# Tuning a minibinder against a DUF721 domain-containing protein

The surface this minibinder covers on its target, a bacterial DUF721 domain-containing protein, has three parts. A helix mixes charged and greasy side chains, neighbouring strands offer a hydrophobic patch and exposed backbone, and a loop presents a tyrosine beside acidic residues.

The target sequence: MRKTKKELQRYVNELCELAQQLFPGAKVRVKPPYETEDADIIVELPSDWRGGTARQRDILIRRKLDILMETGYDILVFIEKPNRRKVSGDGTKKAKTKAAR

The 91-residue starting binder: QKFLFTELFREVFFEYFLKKFLSSEENPEERLKRLYSLLVQYENVSEEFIALKRKGYSAEEAFKKLLSSDEVSPIEKIFLKYVLKKYKKLQ

Predicted complex (target, then binder):
Amino acid sequence: MRKTKKELQRYVNELCELAQQLFPGAKVRVKPPYETEDADIIVELPSDWRGGTARQRDILIRRKLDILMETGYDILVFIEKPNRRKVSGDGTKKAKTKAAR
Amino acid sequence: QKFLFTELFREVFFEYFLKKFLSSEENPEERLKRLYSLLVQYENVSEEFIALKRKGYSAEEAFKKLLSSDEVSPIEKIFLKYVLKKYKKLQ
């Protein structure tokens, strides 16, 4: 077993920083594993996020898979889109709050 | 007691997709590139499924939701169908 809490935390921090870069304004939280993984990262997109997430998600998944393949640390990263039932932001024009893919 | 969906997804990948790629007649370097690209797409839909489970959806609801989604690609839906088939066998 090559895993240590110190190394796990380093890779978790790296992925959190990457998520912040890819999703400016997102709230990034680390949570205990849900199943057998080593850690879970929840990326809450800001309520005014516009556009899709596919490119950013691809980058995150590639990096987490690289970490898994090279080190064995299994870190899941979940992108949570904003809750649309509550209106947020300035000016309530009909052009706001539609999440794209 | 608790069914482990992360393990299910990984077992299906190993059983159905990894073995097929290892036995393909492509040269080894092109095979590895295709396998990695496939793994990225597979992991994407696996994480979407686990995210729904974390939110409290049943497995059946999560499968139905992802299989009907326009944001889930055709190849990702193929992956889900293999996982669903295995899931039903284990029930």
């Amino acid at each position: 077993m090559r895993k240590t809490k110190k190394e796990l935390q380093r890779y978790v921090n790296e992925l959190c920083e990457l998520a912040q870069q890819l999703f400016p304004g997102a709230k990034v939280r680390v949570k205990p594993p849900y199943e057998t993984e080593d850690a879970d990262i929840i990326v809450e997109l800001p309520s005014d996020w516009r556009g899709g997430t596919a490119r950013q998600r691809d980058i995150l998944i590639r990096r987490k898979l690289d970490i898994l393949m090279e080190t064995g640390y299994d870190i899941l990263v979940f992108i949570e889109k904003p809750n649309r039932r509550k209106v947020s932001g300035d000016g309530t024009k009909k052009a706001k709050t539609k999440a794209a893919r | 007691q608790k069914f482990l969906f992360t393990e299910l997804f990984r077992e299906v990948f190993f059983e159905y997709f990894l073995k097929k790629f290892l036995s393909s007649e492509e040269n080894p370097e092109e095979r590895l590139k295709r396998l990695y690209s496939l793994l990225v797409q597979y992991e994407n839909v696996s994480e979407e499924f686990i995210a729904l489970k974390r939110k409290g959806y049943s497995a059946e609801e999560a499968f139905k939701k992802l299989l009907s989604s326009d944001e889930v690609s055709p190849i990702e839906k193929i992956f889900l169908k293999y996982v669903l088939k295995k899931y039903k066998k284990l029930q």

Every structure and every effect on binding described here is a computer prediction, not a measurement.

At the start, the binder's second helix makes most of the contacts. Its Tyr36, Leu39, Val40, Glu43 and Asn44 follow the target helix, while its Ile50, Ala51, Lys53 and Arg54 gather around target Tyr34 and Phe78. The binder's N-terminal end meets the target loop at Glu35. Each mutant is built from and compared with the working design, meaning the best binder so far, and mutations are always in the binder.

Mutant 1. Glu47Asp/Ser69Tyr comes out as detrimental to predicted binding. In the binder's second helix, Asp47 keeps the salt bridge to target Lys64 and the hydrogen bond to the backbone of target Val77, trading packing against Lys64 for Phe78. Nearby binder residues slip off target Ile61. Binder position 69, in a loop, has no lasting contact either way, so the contacts do not settle which mutation costs more.

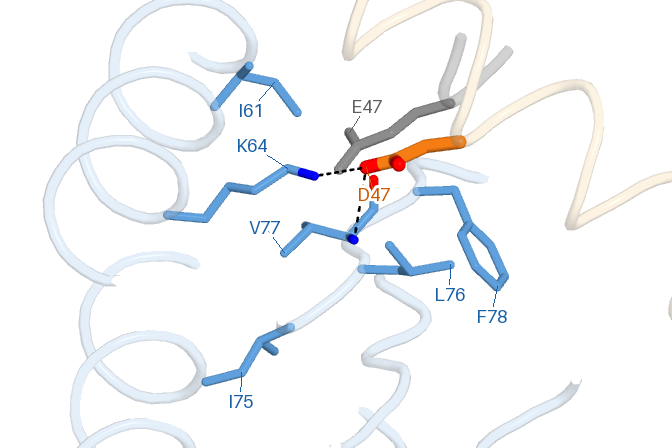
Glu47Asp beside target Lys64, Leu76, Val77 and Phe78, with the old side chain gray, the new one orange and target residues blue. Each close-up shows one of several predicted models, with close polar atoms joined by dashes; the discussion ignores those that don't recur across predictions.

Mutant 2. With Tyr36Glu/Glu71Leu, predicted binding worsens. Binder Tyr36 hydrogen-bonds to target Asp66 and the backbone of target Arg62, whereas glutamate only grazes Arg62. In a binder loop, Leu71 gives up the salt bridge to target Lys81. Either loss of polar pairing could explain the decline.

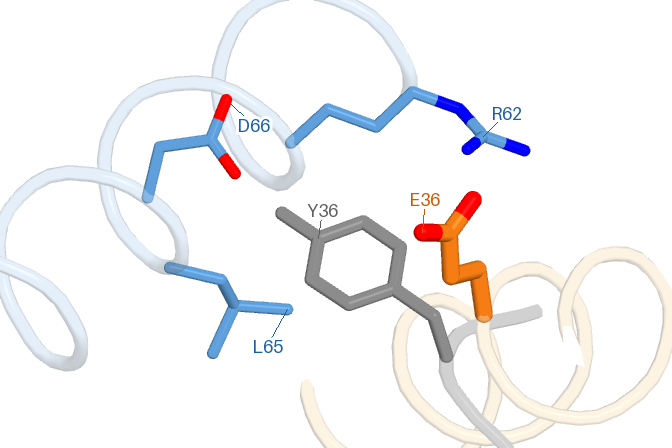
Tyr36Glu with target Arg62, Leu65 and Asp66.

Mutant 3. The predicted affinity of Ala51Gln/Arg54Tyr/Ser69Tyr trails that of the working design. Binder Gln51 adds a hydrogen bond to the backbone of target Ile79. Binder Tyr54 gains contacts with target Lys31 and Pro32 but cannot keep arginine's salt bridge to target Asp40. That bridge is one suspect; another is Ser69Tyr, which makes no stable contact yet has now appeared in two setbacks.

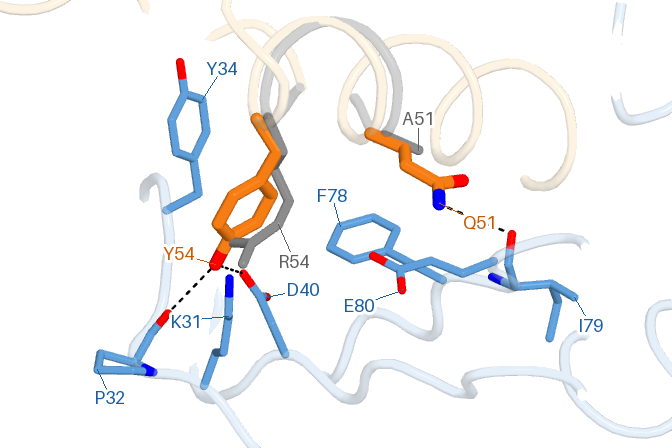
Arg54Tyr and Ala51Gln with target Lys31, Tyr34, Asp40, Phe78 and Ile79.

Mutant 4. With Arg10Lys/Asn44Gly, modelled engagement of the target wanes. In the binder's first helix, Lys10 preserves the salt bridge to target Asp74. Binder Gly44 makes a backbone hydrogen bond to target Arg57, but asparagine's packing against target Arg57 and Ile61 is gone. Glycine also tends to destabilize helices, making it the likelier cause.

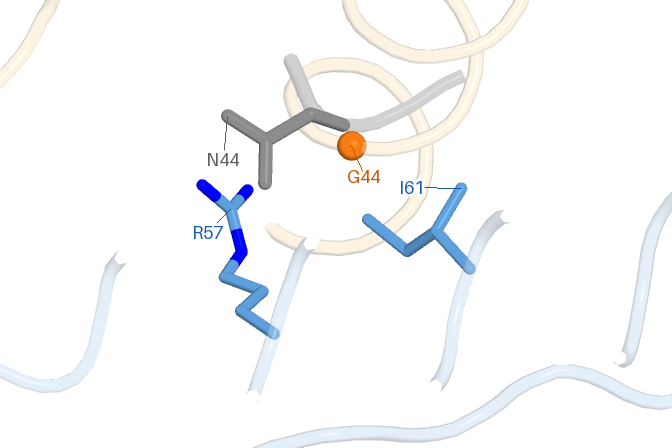
Asn44Gly with target Arg57 and Ile61.

Mutant 5. Glu48Met/Ala51Gln/Lys55Asn leaves the binder's predicted hold tighter. Binder Met48 lies against target Arg57, replacing a salt bridge with packing. Binder Gln51 keeps alanine's contact with target Phe78 and reaches the backbone of target Ile79, while binder position 55 only brushes target Glu80 before and after. The new packing and hydrogen bond plausibly help, though neither is tested alone. All three mutations enter the working design.

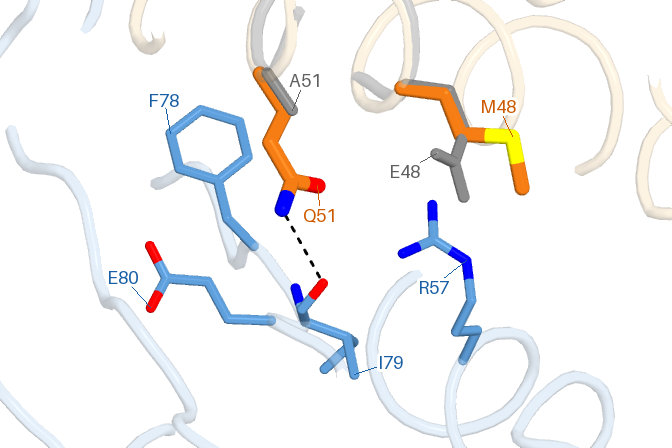
Ala51Gln and Glu48Met with target Arg57, Phe78, Ile79 and Glu80.

Mutant 6. Honestly, Thr6Arg/Glu71Gln looks like a wash for predicted binding. Early in the binder's first helix, Arg6 loses threonine's side-chain hydrogen bond to target Glu35. It pairs with target Asp74 and touches target Leu76, but also brings positive charge near target Lys64. Binder Gln71 drops the bridge to target Lys81. Gains and losses may cancel, and neither mutation is kept.

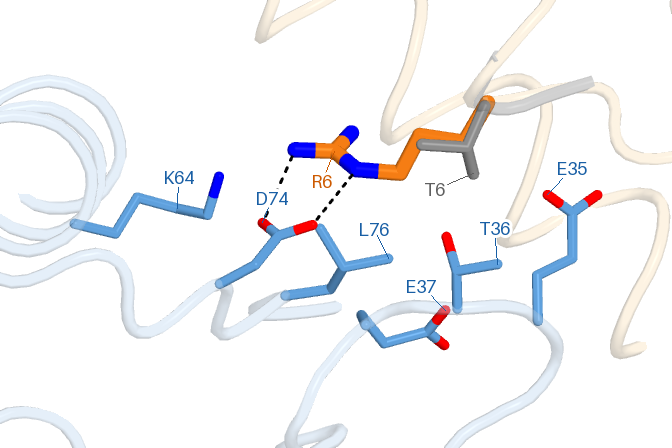
Thr6Arg with target Glu35, Lys64, Asp74 and Leu76.

Mutant 7. Leu4Met/Phe5Arg/Arg54Ala proves severely detrimental to computed binding. Binder positions 4 and 5 now only skim target Glu35, and neighbouring binder Thr6 loses its hydrogen bonds there too. Binder Ala54 still touches target Tyr34 but is too short for arginine's other target partners: Lys31, Pro32, Asp40 and Phe78. Loosening two anchors together probably explains the size of the drop.

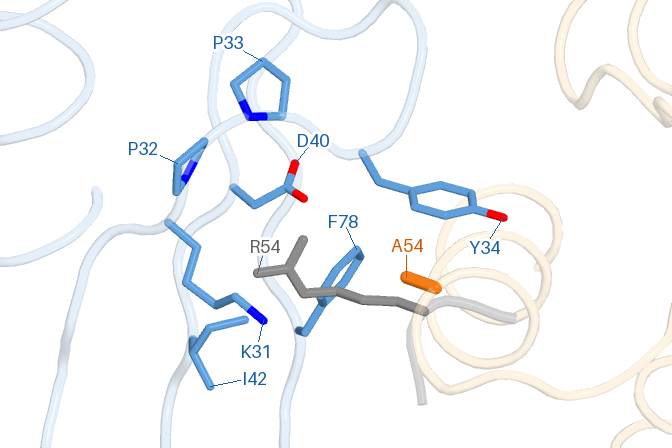
Arg54Ala with target Lys31, Pro32, Tyr34, Asp40 and Phe78.

Mutant 8. For Glu47Asp/Arg54Tyr, predicted binding holds about level. Binder Asp47 keeps the bridge to target Lys64 and exchanges some packing for a hydrogen bond to the backbone of target Val77, which glutamate lacks in the current working design. Binder Tyr54 loses the charge pairing with target Asp40 but covers much the same surface as arginine, which may compensate. The working design stays as it is.

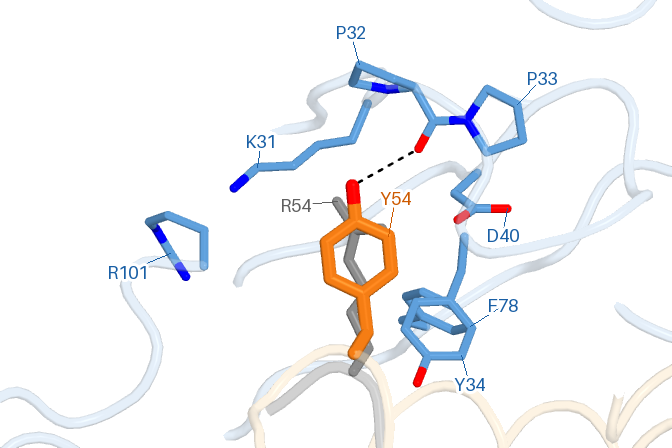
Arg54Tyr with target Lys31, Pro32, Tyr34, Asp40 and Phe78.

Mutant 9. The expected affinity of Phe3Leu/Val40Arg/Asn44Ala falls far below the working design's. Binder Val40 nestles among Ile61, Arg62 and Leu65 on the target helix. Arginine there loses Leu65 and sets a positive charge beside Arg62. Binder Ala44 gives up hydrogen bonding to target Arg57, while binder position 3 remains marginal. Repulsion, bulk and lost hydrogen bonds could all contribute.

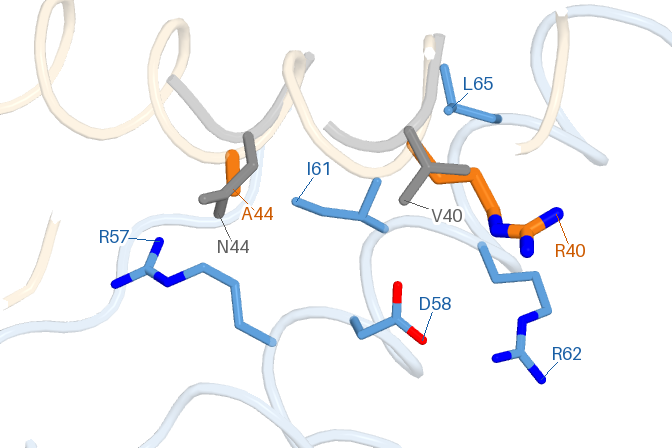
Val40Arg and Asn44Ala with target Arg57, Ile61, Arg62 and Leu65.

Mutant 10. With Tyr36Arg/Glu47Asp/Arg54Tyr, predicted engagement persists roughly unchanged. Binder Arg36 replaces tyrosine's hydrogen bonds and packing with a salt bridge to target Asp66, at the price of sitting near positive target Arg62. Binder Asp47 and Tyr54 behave as in mutant 8. Since that pair is also neutral, Arg36 appears to be an even trade. Nothing is carried forward.

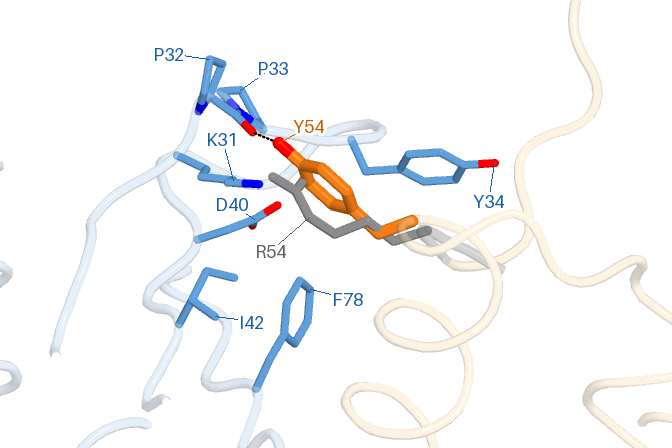
Arg54Tyr among target Lys31, Pro32, Tyr34, Asp40 and Phe78.

Mutant 11. Arg10Tyr/Val40Tyr/Tyr57Lys leaves the modelled grip much looser. Binder Tyr10 loses the bridge to target Asp74, though mutant 10 loses it too without a net penalty. Binder Tyr40 gains target Asp58 but leaves target Leu65, and binder Tyr36 loses its hydrogen bond to the target backbone. Binder loop position 57 has no consistent partner either way. Alongside mutant 9, this suggests that large side chains fit poorly at binder position 40.

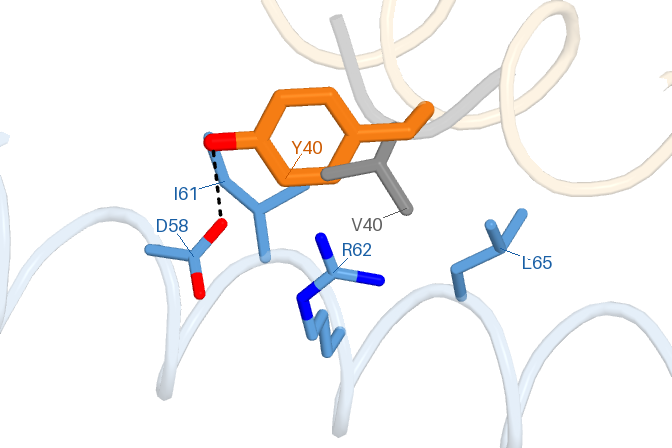
Val40Tyr with target Asp58, Ile61, Arg62 and Leu65.

Mutant 12. Thr6Leu/Glu47Asp looks like an improvement in predicted binding. Binder Leu6 keeps its backbone hydrogen bond to target Glu35 and swaps threonine's side-chain bond for packing against target Glu35 and Glu37. Even charged residues have carbon stems that a leucine can lean on. Binder Asp47 again pairs with target Lys64 and picks up the backbone of target Val77. Earlier mutants containing Asp47 bring no gain, so the benefit may come from leucine or from the combination. Both join the working design.

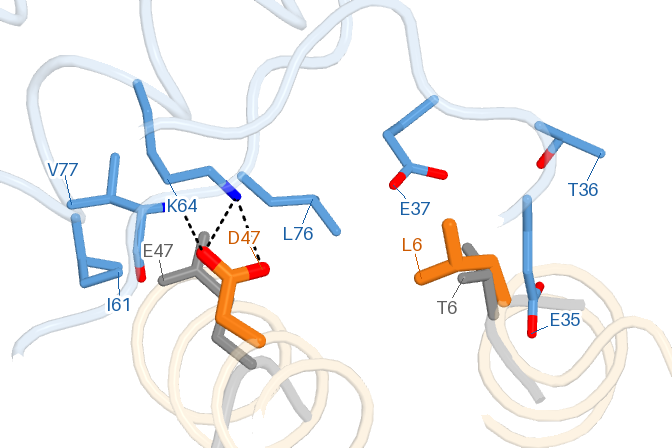
Glu47Asp and Thr6Leu with target Glu35, Glu37, Lys64, Leu76 and Val77.

Mutant 13. The computed verdict on Glu43His/Ile50Trp is detrimental. Binder His43 removes a negative charge near target Asp74 but reduces the salt bridge with target Lys64 to a hydrogen bond. Binder Trp50 leaves target Phe78 and extends toward target Glu35, Glu37 and Asp40, while binder Lys53 and Arg54 come off target Tyr34. The big ring may be disturbing its neighbours.

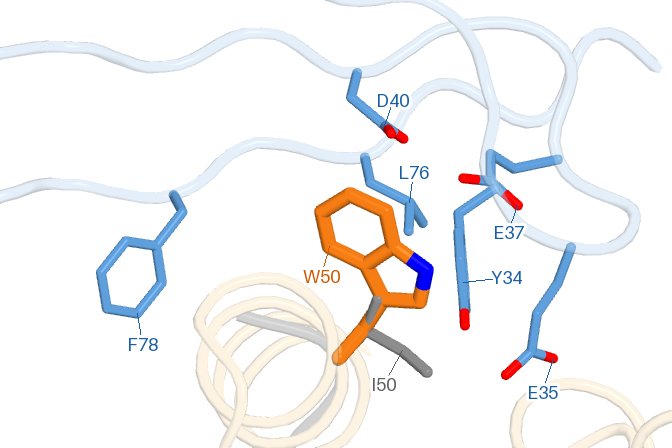
Ile50Trp with target Tyr34, Glu35, Glu37, Asp40, Leu76 and Phe78.

Mutant 14. With Lys53Trp/Tyr57Asn/Glu71Asp, predicted binding worsens sharply. Binder Lys53 rests against target Tyr34, but tryptophan finds no stable partner. Binder Asp71, shorter than glutamate, loses the bridge to target Lys81, and binder position 57 stays uninvolved. Binder Ile50 also lets go of Tyr34. Because mutant 6 sheds the Lys81 bridge at no net cost, disruption around Tyr34 seems the stronger explanation.

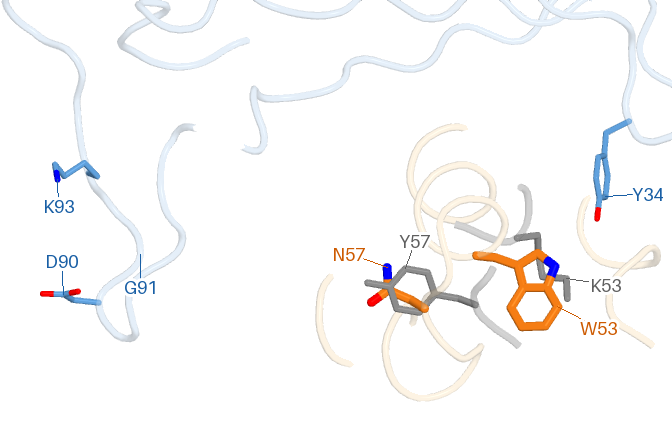
Lys53Trp and Tyr57Asn with target Tyr34, Asp90, Gly91 and Lys93.

Mutant 15. The predicted affinity of Ser68Asn/Lys89Glu about equals that of the working design. These positions sit in the binder's third and fourth helices and make no sustained contact with the target before or after, which fits the neutral result. Neither mutation is kept.

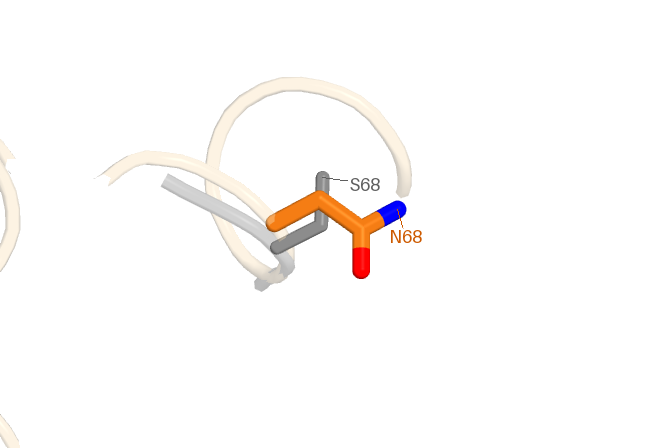
Ser68Asn, with no target residue near enough to draw.

Mutant 16. With Glu7Gln/Asp47Val/Gln51Met, computed engagement weakens. Binder Val47 touches target Leu76 and Phe78 but loses the polar bonds to target Lys64 and Val77. Binder Met51 stays on Phe78 but loses the hydrogen bond to target Ile79. Binder position 7 remains peripheral. Greasy contact alone apparently cannot replace polar bonds along this strand.

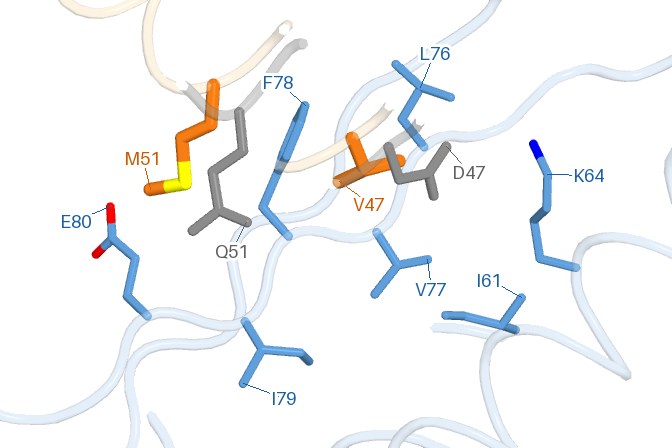
Asp47Val and Gln51Met with target Lys64, Leu76, Val77, Phe78 and Ile79.

Mutant 17. Leu6Ile/Gln51His/Arg54Glu loosens the predicted hold. Binder Ile6 retains leucine's contacts and adds target Leu76. Binder His51 moves its hydrogen bond from the backbone of target Ile79 to target Glu80. Binder Glu54 pairs with target Lys31 but leaves target Pro32 and Phe78 and faces target Asp40 with a like charge. That reversal is a plausible cause, although the lost Ile79 bond may matter too.

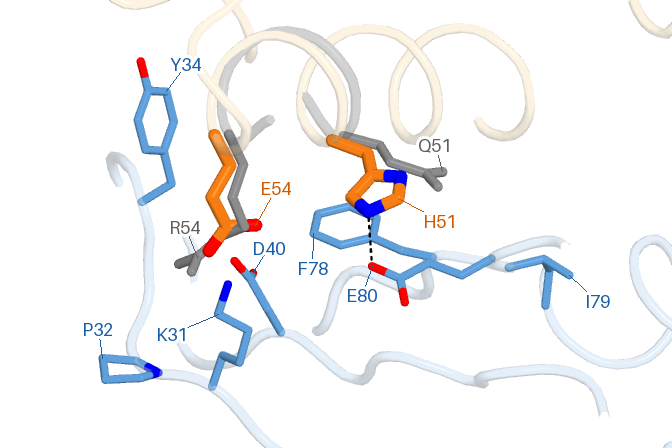
Arg54Glu and Gln51His with target Lys31, Asp40, Phe78, Ile79 and Glu80.

Mutant 18. Frankly, Asp47Glu/Met48Glu/Gln51Ala looks like a step backward for predicted binding. All three positions revert to their starting residues. Binder Glu47 keeps aspartate's partners and adds a salt bridge to target Arg57, while binder Glu48 trades packing on Arg57 for a bridge to target Arg101. Binder Ala51 cannot reach the backbone of target Ile79. The extra charge pairs seem not to repay the lost packing and hydrogen bond.

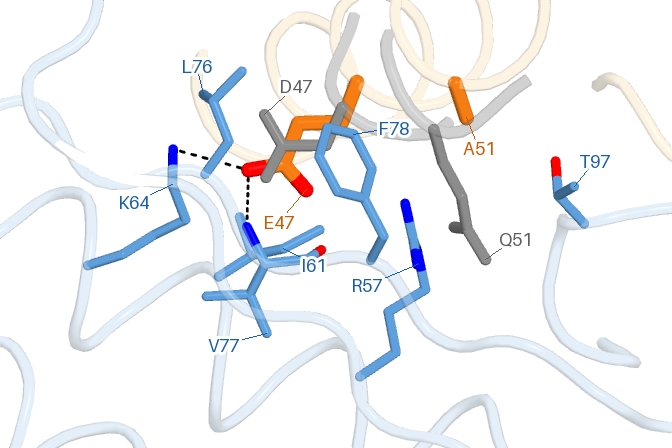
Asp47Glu and Gln51Ala with target Arg57, Lys64, Leu76, Val77 and Phe78.

The best design overall is mutant 12, which carries Thr6Leu/Glu47Asp/Glu48Met/Ala51Gln/Lys55Asn relative to the start. It is predicted to bind far better than the starting binder, and its interface is modelled with confidence.

Its sequence: QKFLFLELFREVFFEYFLKKFLSSEENPEERLKRLYSLLVQYENVSDMFIQLKRNGYSAEEAFKKLLSSDEVSPIEKIFLKYVLKKYKKLQ

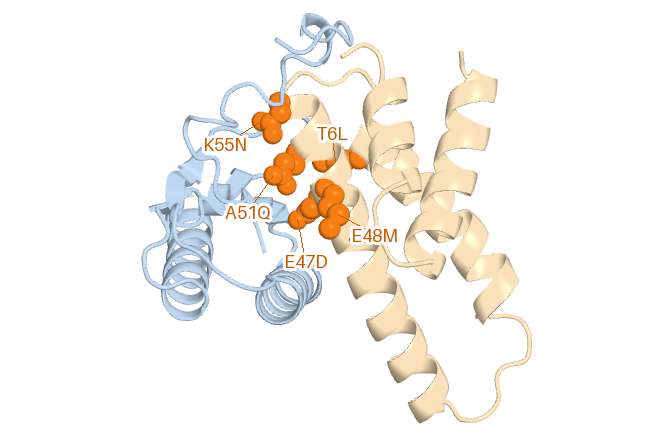
The whole final complex, with the target pale blue, the binder pale orange and side chains that differ from the start as orange spheres.

So what does this target want? Because the mutations come in groups, preferences at single positions are inferences. Along the target strands, the predictions favor hydrophobic packing flanked by polar side chains that reach the backbone. Binder Ile50 covers target Tyr34, Leu76 and Phe78, binder Asp47 links target Lys64 and Val77, and binder Gln51 bonds to target Ile79.

At the target loop, they favor backbone hydrogen bonds from binder positions 5 and 6 to target Glu35, with leucine at 6 adding packing. Around target Tyr34, they favor binder Lys53 and a large side chain at binder position 54, either arginine or, alongside Asp47, tyrosine. On the target helix, the favored binder has a compact Val40, Asn44 and Met48 against target Arg57, Glu43 paired with target Lys64, and tyrosine or arginine at position 36 to meet target Asp66.

The predictions disfavor binders carrying bulky residues at 40, tryptophan at 50 or 53, very small residues at 44 or 54, glutamate at 36 or 54, or purely greasy side chains at both 47 and 51.